Notes on designing a minibinder against UPF0235 protein C3F15_03840

One glutamate stands out on the face of the target considered here. It lies on a helix late in the chain, beside a loop rich in alanine, and it gives an otherwise largely greasy surface a fixed negative charge. The target is UPF0235 protein C3F15_03840 from an Acidobacteriota bacterium, and the binder is a minibinder of 92 residues. Every structure and every outcome below was computed, and no affinity was measured.

Target sequence: MAVADGVQLQLRVKPGGRADRLVGPHDGALKLEVRAAPERGRANEAVIRLLAGVLGVGRSQVAVIAGTTGRDKVVSVSGLSAVDVARRLEAEGIPAAARG

Starting design: SPEVTMTVYALDKKGKPVDSVRETVSAKDLKNAILKIIKEKFPGYDVLVELENIKDEKLVEKAAKEVAKEVAKRPGIKVYFVYAGNLFFLLN

The glutamate is the target's E90. In the starting model the binder's K78 formed a salt bridge with it and the binder's Y80 hydrogen-bonded to it, both from the last strand. Y80 also lay against the target's A86, A96 and A97, and its neighbor V79 paired backbone to backbone with the target's A98. After that strand came a loop, G85 to F89. There G85 and L87 made backbone hydrogen bonds with the target's Q8, N86 sat against Q8 and Q10, and F89 filled a greasy pocket lined by L9, P25, A29, L30, L89 and A96. At the other edge, the binder's Y9, L11, L48 and E50 met the target's M1, A2, V3 and V83.

The first candidate was N86L/F89H, and its predicted binding was greatly weakened relative to the parent, here the starting design. N86 had rested on the target's Q8 and Q10, and F89 had filled the pocket and shared a backbone hydrogen bond with G28. With both replacements the model no longer placed either residue reliably. Histidine is more polar than phenylalanine, which probably suits a greasy pocket poorly, but the two changes came together and the blame cannot be divided. The parent stood.

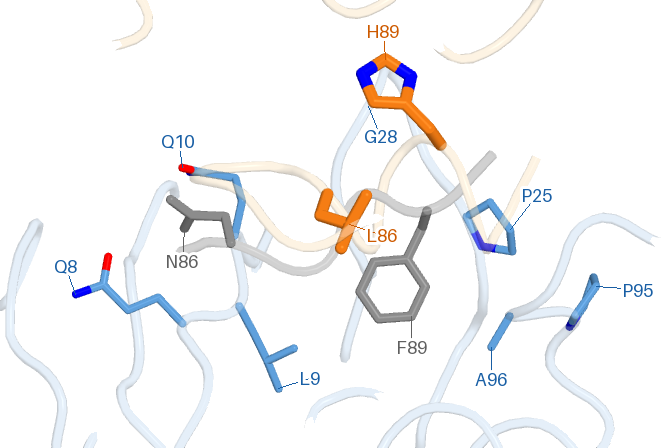
Close-up of N86L/F89H, with the old side chain in gray, the new one in orange and the target's residues, among them Q8, Q10, P25 and G28, in blue. These views use one predicted model apiece and draw its polar contacts as dashes; the discussion ignores those that don't recur across predictions.

Next came A68E on the binder's second helix, computed against the same parent; the predicted outcome was strongly negative for binding. A68 had only grazed the target's A98, whereas E68 lay against it. The likely trouble is a charged group set beside a small apolar one. Elsewhere K14 gained a backbone hydrogen bond to the target's R87, while F88 lost its contact with G28. The starting design was kept.

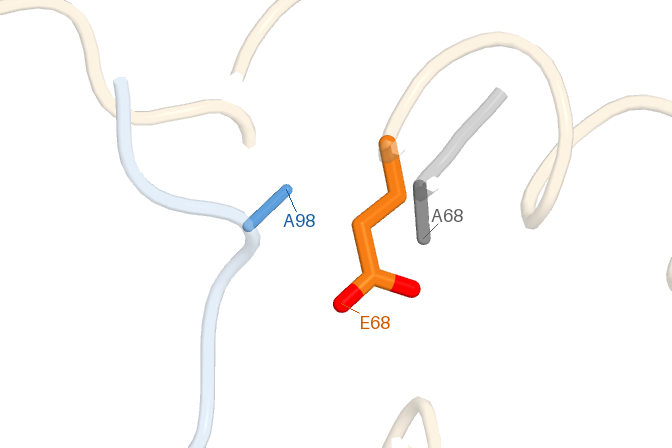
Close-up of A68E beside the target's A98.

Carrying Y9A/L87A, the binder was predicted to be badly impaired in binding relative to the parent. Y9, on the first strand, had covered the target's V3. L87, in the loop, had lain on L9 and A86 while its backbone bonded with Q8. Neither alanine was placed reliably. Both replacements remove greasy bulk, a plausible reason for the loss, though the pair does not show which one mattered more. The parent was unchanged.

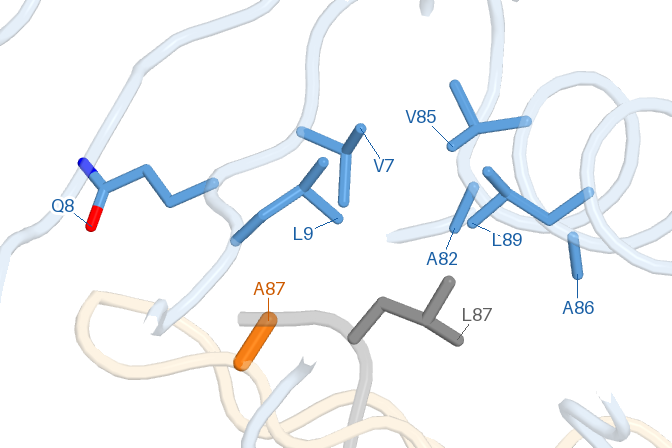
Close-up of L87A, laid onto the earlier design's pose, with the target's Q8, L9 and A86 among the residues drawn.

The L48F candidate was also predicted to bind far more weakly than the parent. L48, on the third strand, had touched the target's A2 and V83; F48 touched A82 and V83 instead. Nearby, the binder's E50 lost both its packing on A2 and its hydrogen bond to A2's backbone. The larger ring may have disturbed this edge, since greasiness itself was retained. The starting design remained the parent.

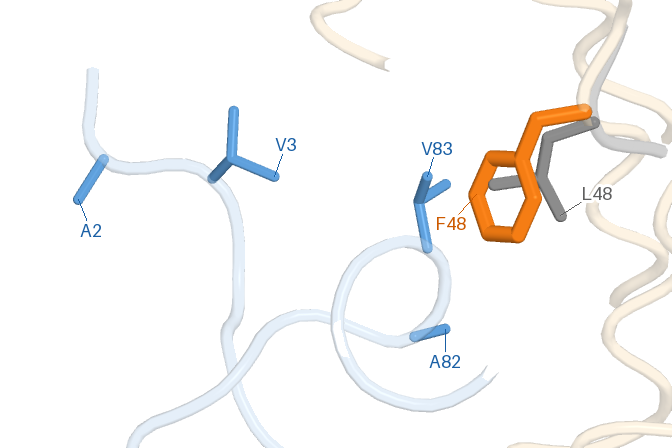
Close-up of L48F with the target's A2, V3, A82 and V83.

R74E, in the loop before the last strand, was computed against the starting design, and the predicted outcome was positive for binding, by a plain margin. Both the old arginine and the new glutamate only brushed the target's G100, so the contacts do not explain the gain. One possibility is charge: the target's R99 is next door in sequence, and a negative residue may be better company for it than a positive one. R74E was carried forward, and the design containing it became the parent.

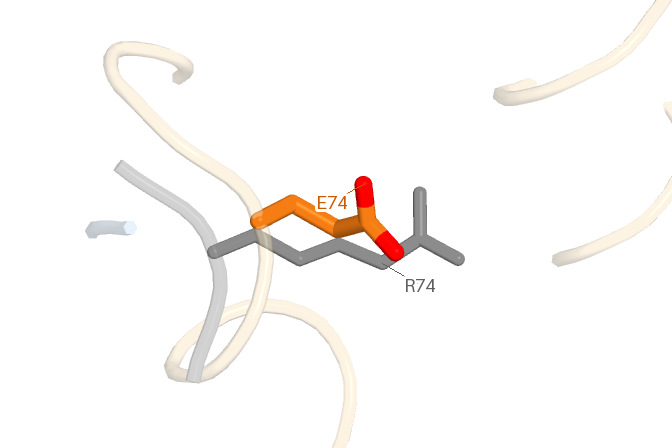
Close-up of R74E, with no target residue close enough to be drawn.

Carrying I77F as well, the binder was predicted to be impaired in binding relative to the new parent, though not drastically. I77 opens the last strand, and its backbone hydrogen bond with the target's G100 survived the replacement. The phenylalanine added bulk without any new contact, and the binder's Y80 lost its packing on A96. The extra size was probably a cost without a return. The parent kept I77.

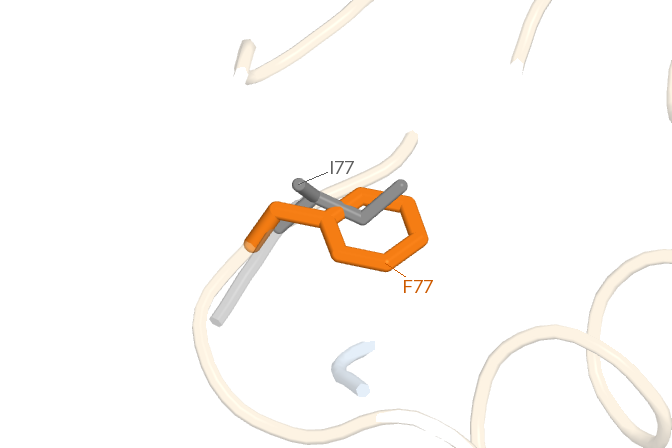
Close-up of I77F, with no target residue close enough to be drawn.

For F89E/N92Q, predicted binding was greatly weakened relative to the parent. F89 had filled the pocket, and N92, at the binder's last position, had touched the target's A98 and hydrogen-bonded to the backbone of R99. Neither new residue had a dependable placement. A negative charge is a poor match for a pocket of greasy side chains, but this pair alone cannot separate that effect from the change at N92. Neither replacement was kept.

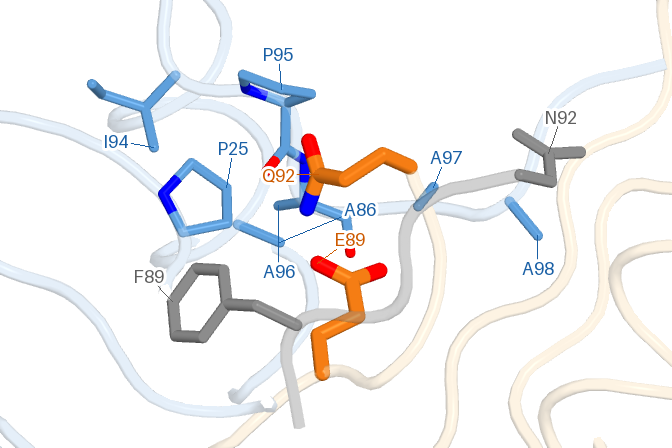
Close-up of F89E/N92Q, laid onto the earlier design's pose, with the target's P25, I94, A96 and A98 among the residues drawn.

L48E/N86I was computed against the parent, and the predicted outcome was again heavily negative for binding. E48 kept V83 but lost A2, and I86 kept Q8 but lost Q10. E50 lost its contacts with A2 too. There were compensations: the binder's K16 formed a salt bridge with the target's D84, and the binder's E61 no longer sat near the like-charged D27. They evidently did not suffice. Charge against V83 and a greasy residue against glutamines both look like mismatches, with their shares unknown. The parent stood.

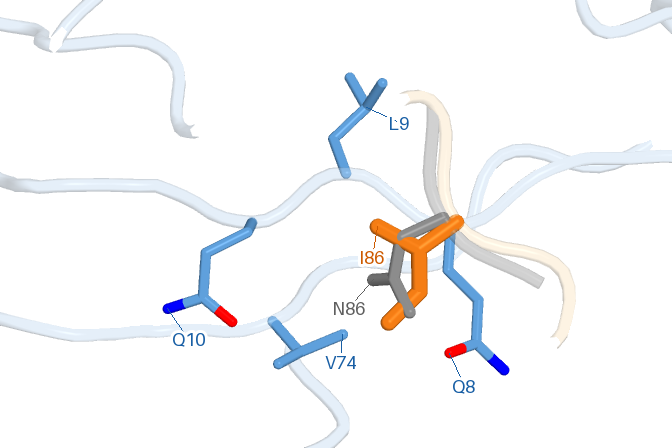
Close-up of N86I with the target's Q8, L9, Q10 and V74.

Carrying L11Q/V79A, the binder was predicted to be severely impaired in binding relative to the parent. L11, on the first strand, had packed against the target's V83, and V79 had paired through its backbone with A98. Neither replacement was modelled in a trustworthy position. Glutamine is polar where leucine met a greasy valine, and alanine is smaller than valine; either could contribute. The parent was retained.

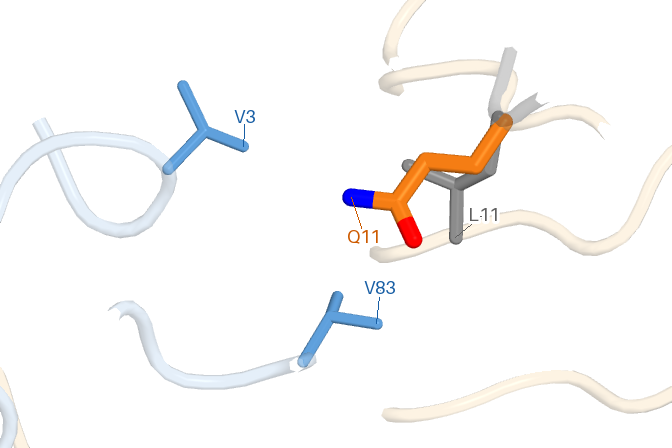
Close-up of L11Q, laid onto the earlier design's pose, with the target's V3 and V83.

With N86S/F89W, predicted binding was far weaker than the parent's. S86 kept both glutamine contacts and added a hydrogen bond to the target's Q10. W89 stayed on G28, A29, L30, L89 and A96 but lost L9, P25 and the backbone bond with G28. Contacts from the binder's V71, L91 and N92 also disappeared. Tryptophan's size may have been too much for this pocket, although the serine arrived with it. Both were set aside.

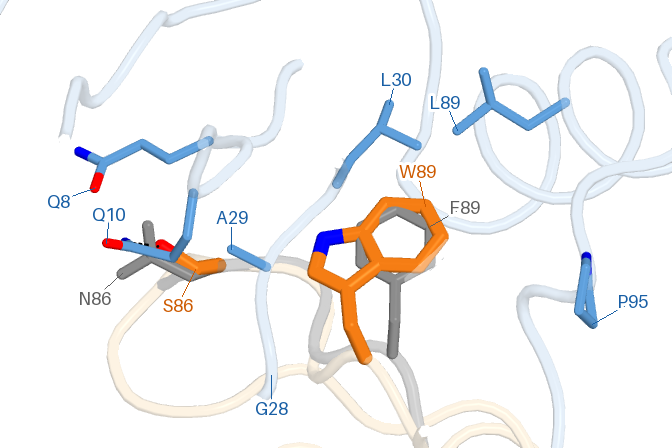
Close-up of N86S/F89W with the target's Q8, Q10, G28 and L30 among the residues drawn.

V79W/V82I was also computed against the parent, with a strongly negative predicted outcome for binding. In the parent, V79 paired with the target's A98 through its backbone, and V82, further along the same strand, touched A2. The model gave neither new side chain a firm position. Tryptophan is much larger than valine and is the more suspect of the two, but this candidate does not isolate it. The valines stayed.

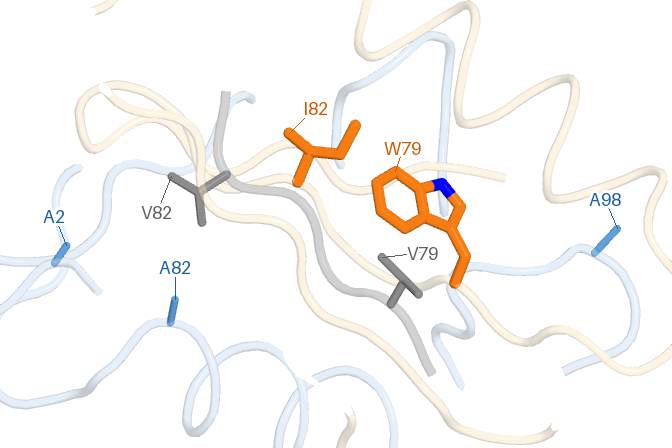
Close-up of V79W/V82I with the target's A2, A82 and A98.

F89E was then computed alone. Carrying it, the binder was predicted to be very much impaired in binding relative to the parent. The same pocket contacts and the same backbone bond with G28 were at stake, and once more the glutamate could not be placed with confidence. Here the single replacement was enough for a large loss, which supports the inference that a charge does not belong among these greasy residues. The parent kept F89.

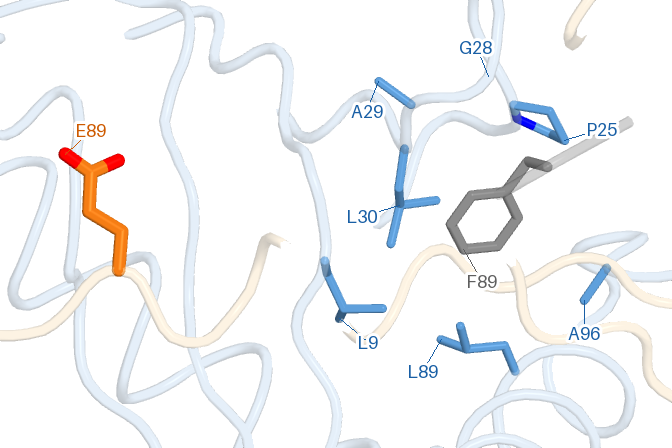
Close-up of F89E, laid onto the earlier design's pose, with the target's L9, P25, G28 and L30 among the residues drawn.

The I38V candidate was predicted to bind more weakly than the parent, by a plain rather than a large margin. This position is on the binder's first helix and had no steady contact with the target before or after. What changed lay elsewhere: L48 lost A2, and E50 lost M1 and A2. An indirect effect of the smaller side chain is possible, but the contacts do not show how it would travel. I38 was retained.

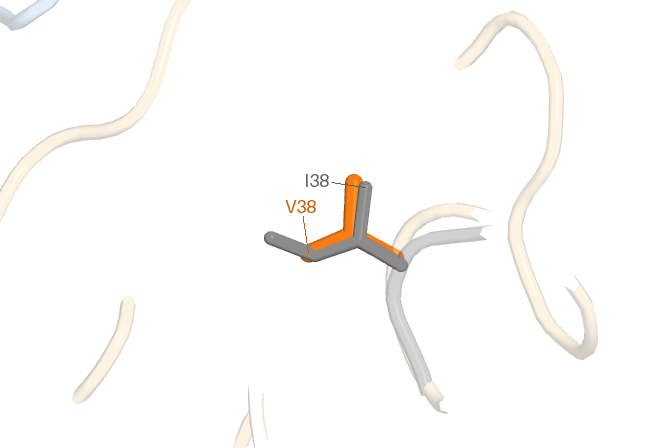
Close-up of I38V, with no target residue close enough to be drawn.

Y9L/K13L was computed against the same parent, and the predicted outcome was strongly negative for binding. L9 lost the contact Y9 had made with the target's V3. K13 had bonded to R87 through its backbone, and L13 still did. P17 also lost V3, L48 lost A2 and E50 lost M1. Leucine is greasy but lacks tyrosine's ring and hydroxyl, which may be why it did not replace Y9; K13L could also have contributed. The parent stood.

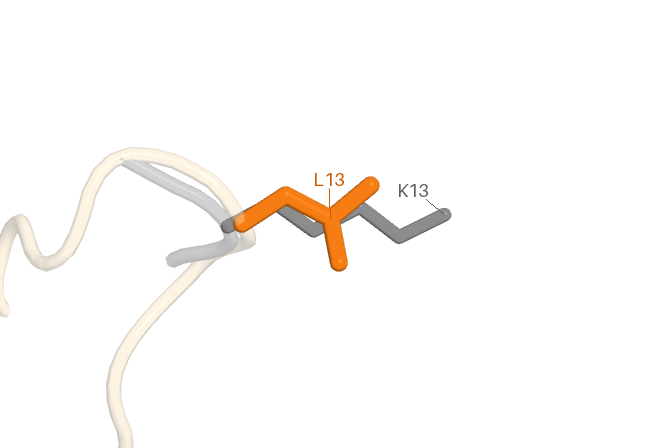
Close-up of K13L, with no target residue close enough to be drawn.

Carrying A64M/N86S, the binder was predicted to be improved in binding relative to the parent, by a plain margin. S86 stayed on the target's Q8 and Q10 and added a hydrogen bond to Q10, a small polar group meeting a polar partner. M64, on the second helix, touched nothing on the target, as A64 had not. F89 gained I94, while E50 lost M1 and its bond to A2's backbone. The credit belongs to the pair, since neither was tested alone here. Both were carried forward, making a parent with R74E, A64M and N86S.

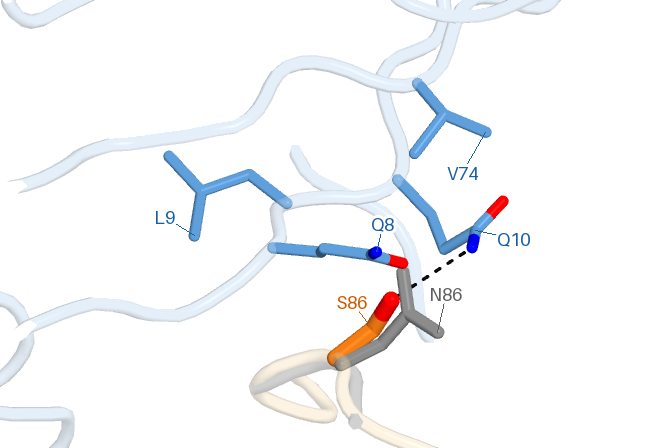
Close-up of N86S with the target's Q8, L9, Q10 and V74.

From this parent, S86G/L87A was predicted to weaken binding greatly. G86 gained a backbone bond with the target's Q8 but gave up serine's contact and hydrogen bond with Q10. A87 barely reached Q8, losing L9, A86 and the backbone bond that L87 had made. L11 and L48 both lost V83, and K78 lost A97. Loss of side chain at two neighboring positions is the likely theme, without a way to rank them. S86 and L87 were kept.

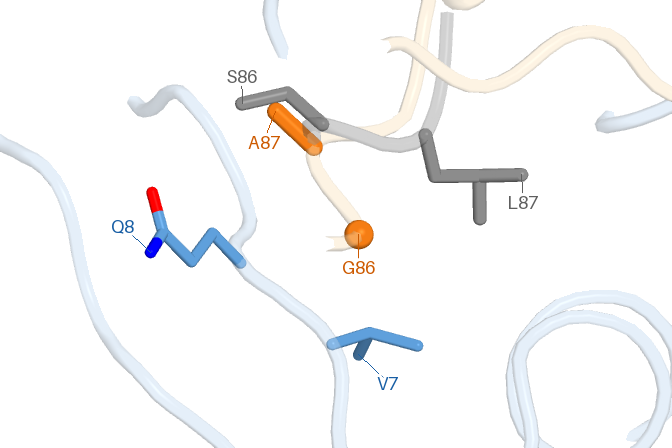
Close-up of S86G/L87A, with the old binder laid onto the new pose and the target's V7 and Q8 drawn.

G85M was computed against the parent, and the predicted outcome was sharply negative for binding. G85 had shared a backbone hydrogen bond with the target's Q8. Methionine had no reliable placement, and that bond was no longer seen. A long side chain where there had been none probably crowds this close approach. The glycine stayed.

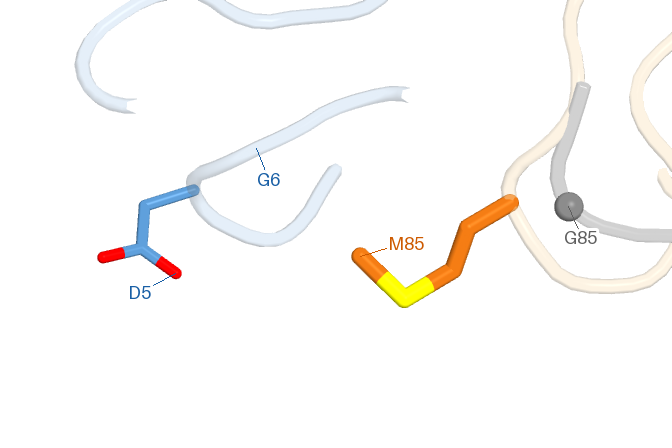
Close-up of G85M with the target's D5 and G6.

Carrying F89L, the binder was predicted to be essentially unchanged in binding relative to the parent. L89 of the binder kept P25, A29, L30, A96 and the backbone bond with G28. It gave up packing on L9, G28, I94 and the target's own L89, and Y80 lost A96. Leucine is still greasy, which may be why fewer contacts cost so little. With no predicted gain, the parent kept F89.

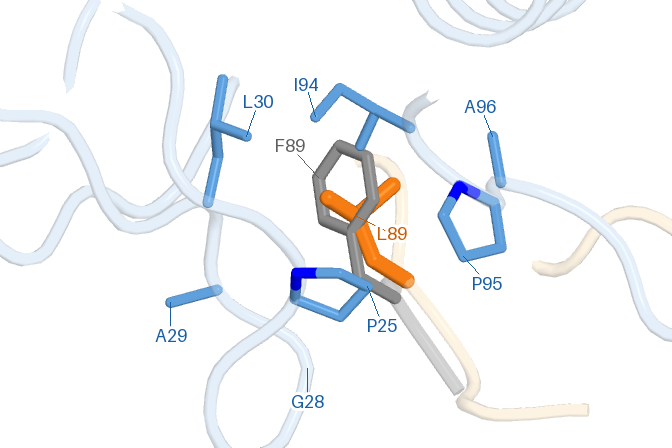
Close-up of F89L with the target's P25, L30, I94 and A96 among the residues drawn.

For Y80P, predicted binding was greatly weakened relative to the parent. Y80 had covered the target's V83, A86, A96 and A97 and hydrogen-bonded to E90. The proline was not placed reliably. It has neither an aromatic ring nor a hydroxyl, so it could not be expected to do either job. The parent kept Y80.

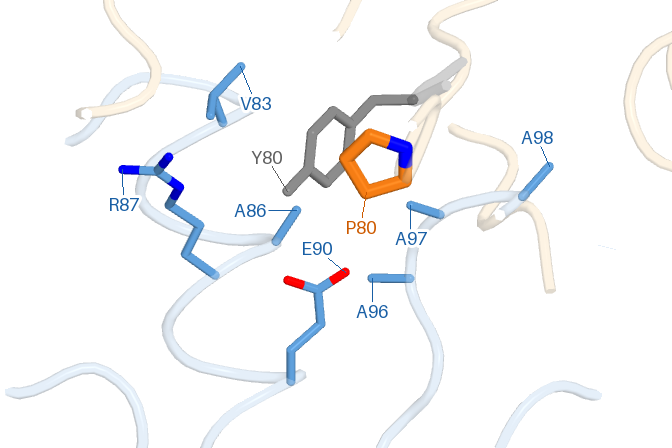
Close-up of Y80P, laid onto the earlier design's pose, with the target's V83, A86, E90 and A96 among the residues drawn.

The overall best was therefore the design carrying R74E, A64M and N86S, predicted to be far better than the start.

Final design: SPEVTMTVYALDKKGKPVDSVRETVSAKDLKNAILKIIKEKFPGYDVLVELENIKDEKLVEKAMKEVAKEVAKEPGIKVYFVYAGSLFFLLN

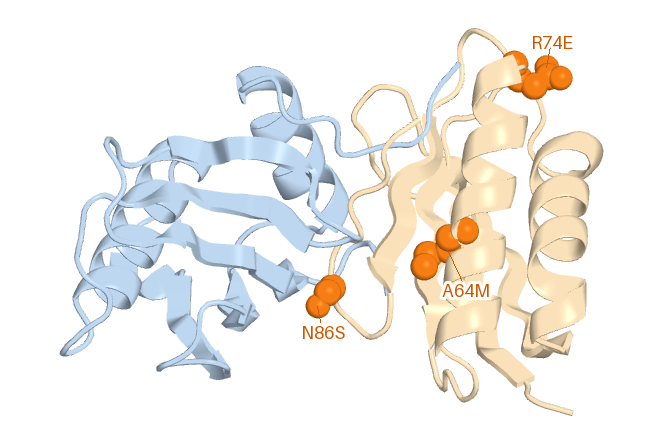
The whole final complex, with the target in pale blue, the binder in pale orange and the side chains that differ from the start as orange spheres.

What does this target want from a binder? The predictions favor a greasy, uncharged side chain at binder position 89, in the pocket formed by the target's L9, P25, A29, L30, L89, I94 and A96. Phenylalanine and leucine came out about level there, and glutamate alone was very costly. Histidine and tryptophan also failed, though each came with another change.

Beside that pocket, they favor a small polar residue at 86 facing the target's Q8 and Q10. Serine was in the best design, but also in a failed pair with F89W, so its own contribution is uncertain. Leucine, isoleucine and glycine at 86 appeared only in losing pairs. Glycine at 85 looks worth keeping, as does leucine at 87, where both tests of alanine were paired with another change.

On the last strand, the predictions favor tyrosine at 80, for its broad cover and its bond to the target's E90. K78, which pairs with the same glutamate, was never varied, so its value is inferred from contacts alone. Valine at 79 is the safer choice, since alanine and tryptophan both appeared in losing pairs.

At the other edge, leucine at 48 suits the target's A2 and V83 better than phenylalanine, and glutamate there fared badly in a pair. Leucine at 11 and tyrosine at 9 also seem worth holding, with the same caution about paired tests. At 74, glutamate was favored over arginine for reasons the contacts leave open.

What to avoid, on these predictions, is charge in the greasy pocket or against the target's A98, and added bulk at 48, 77 or 85.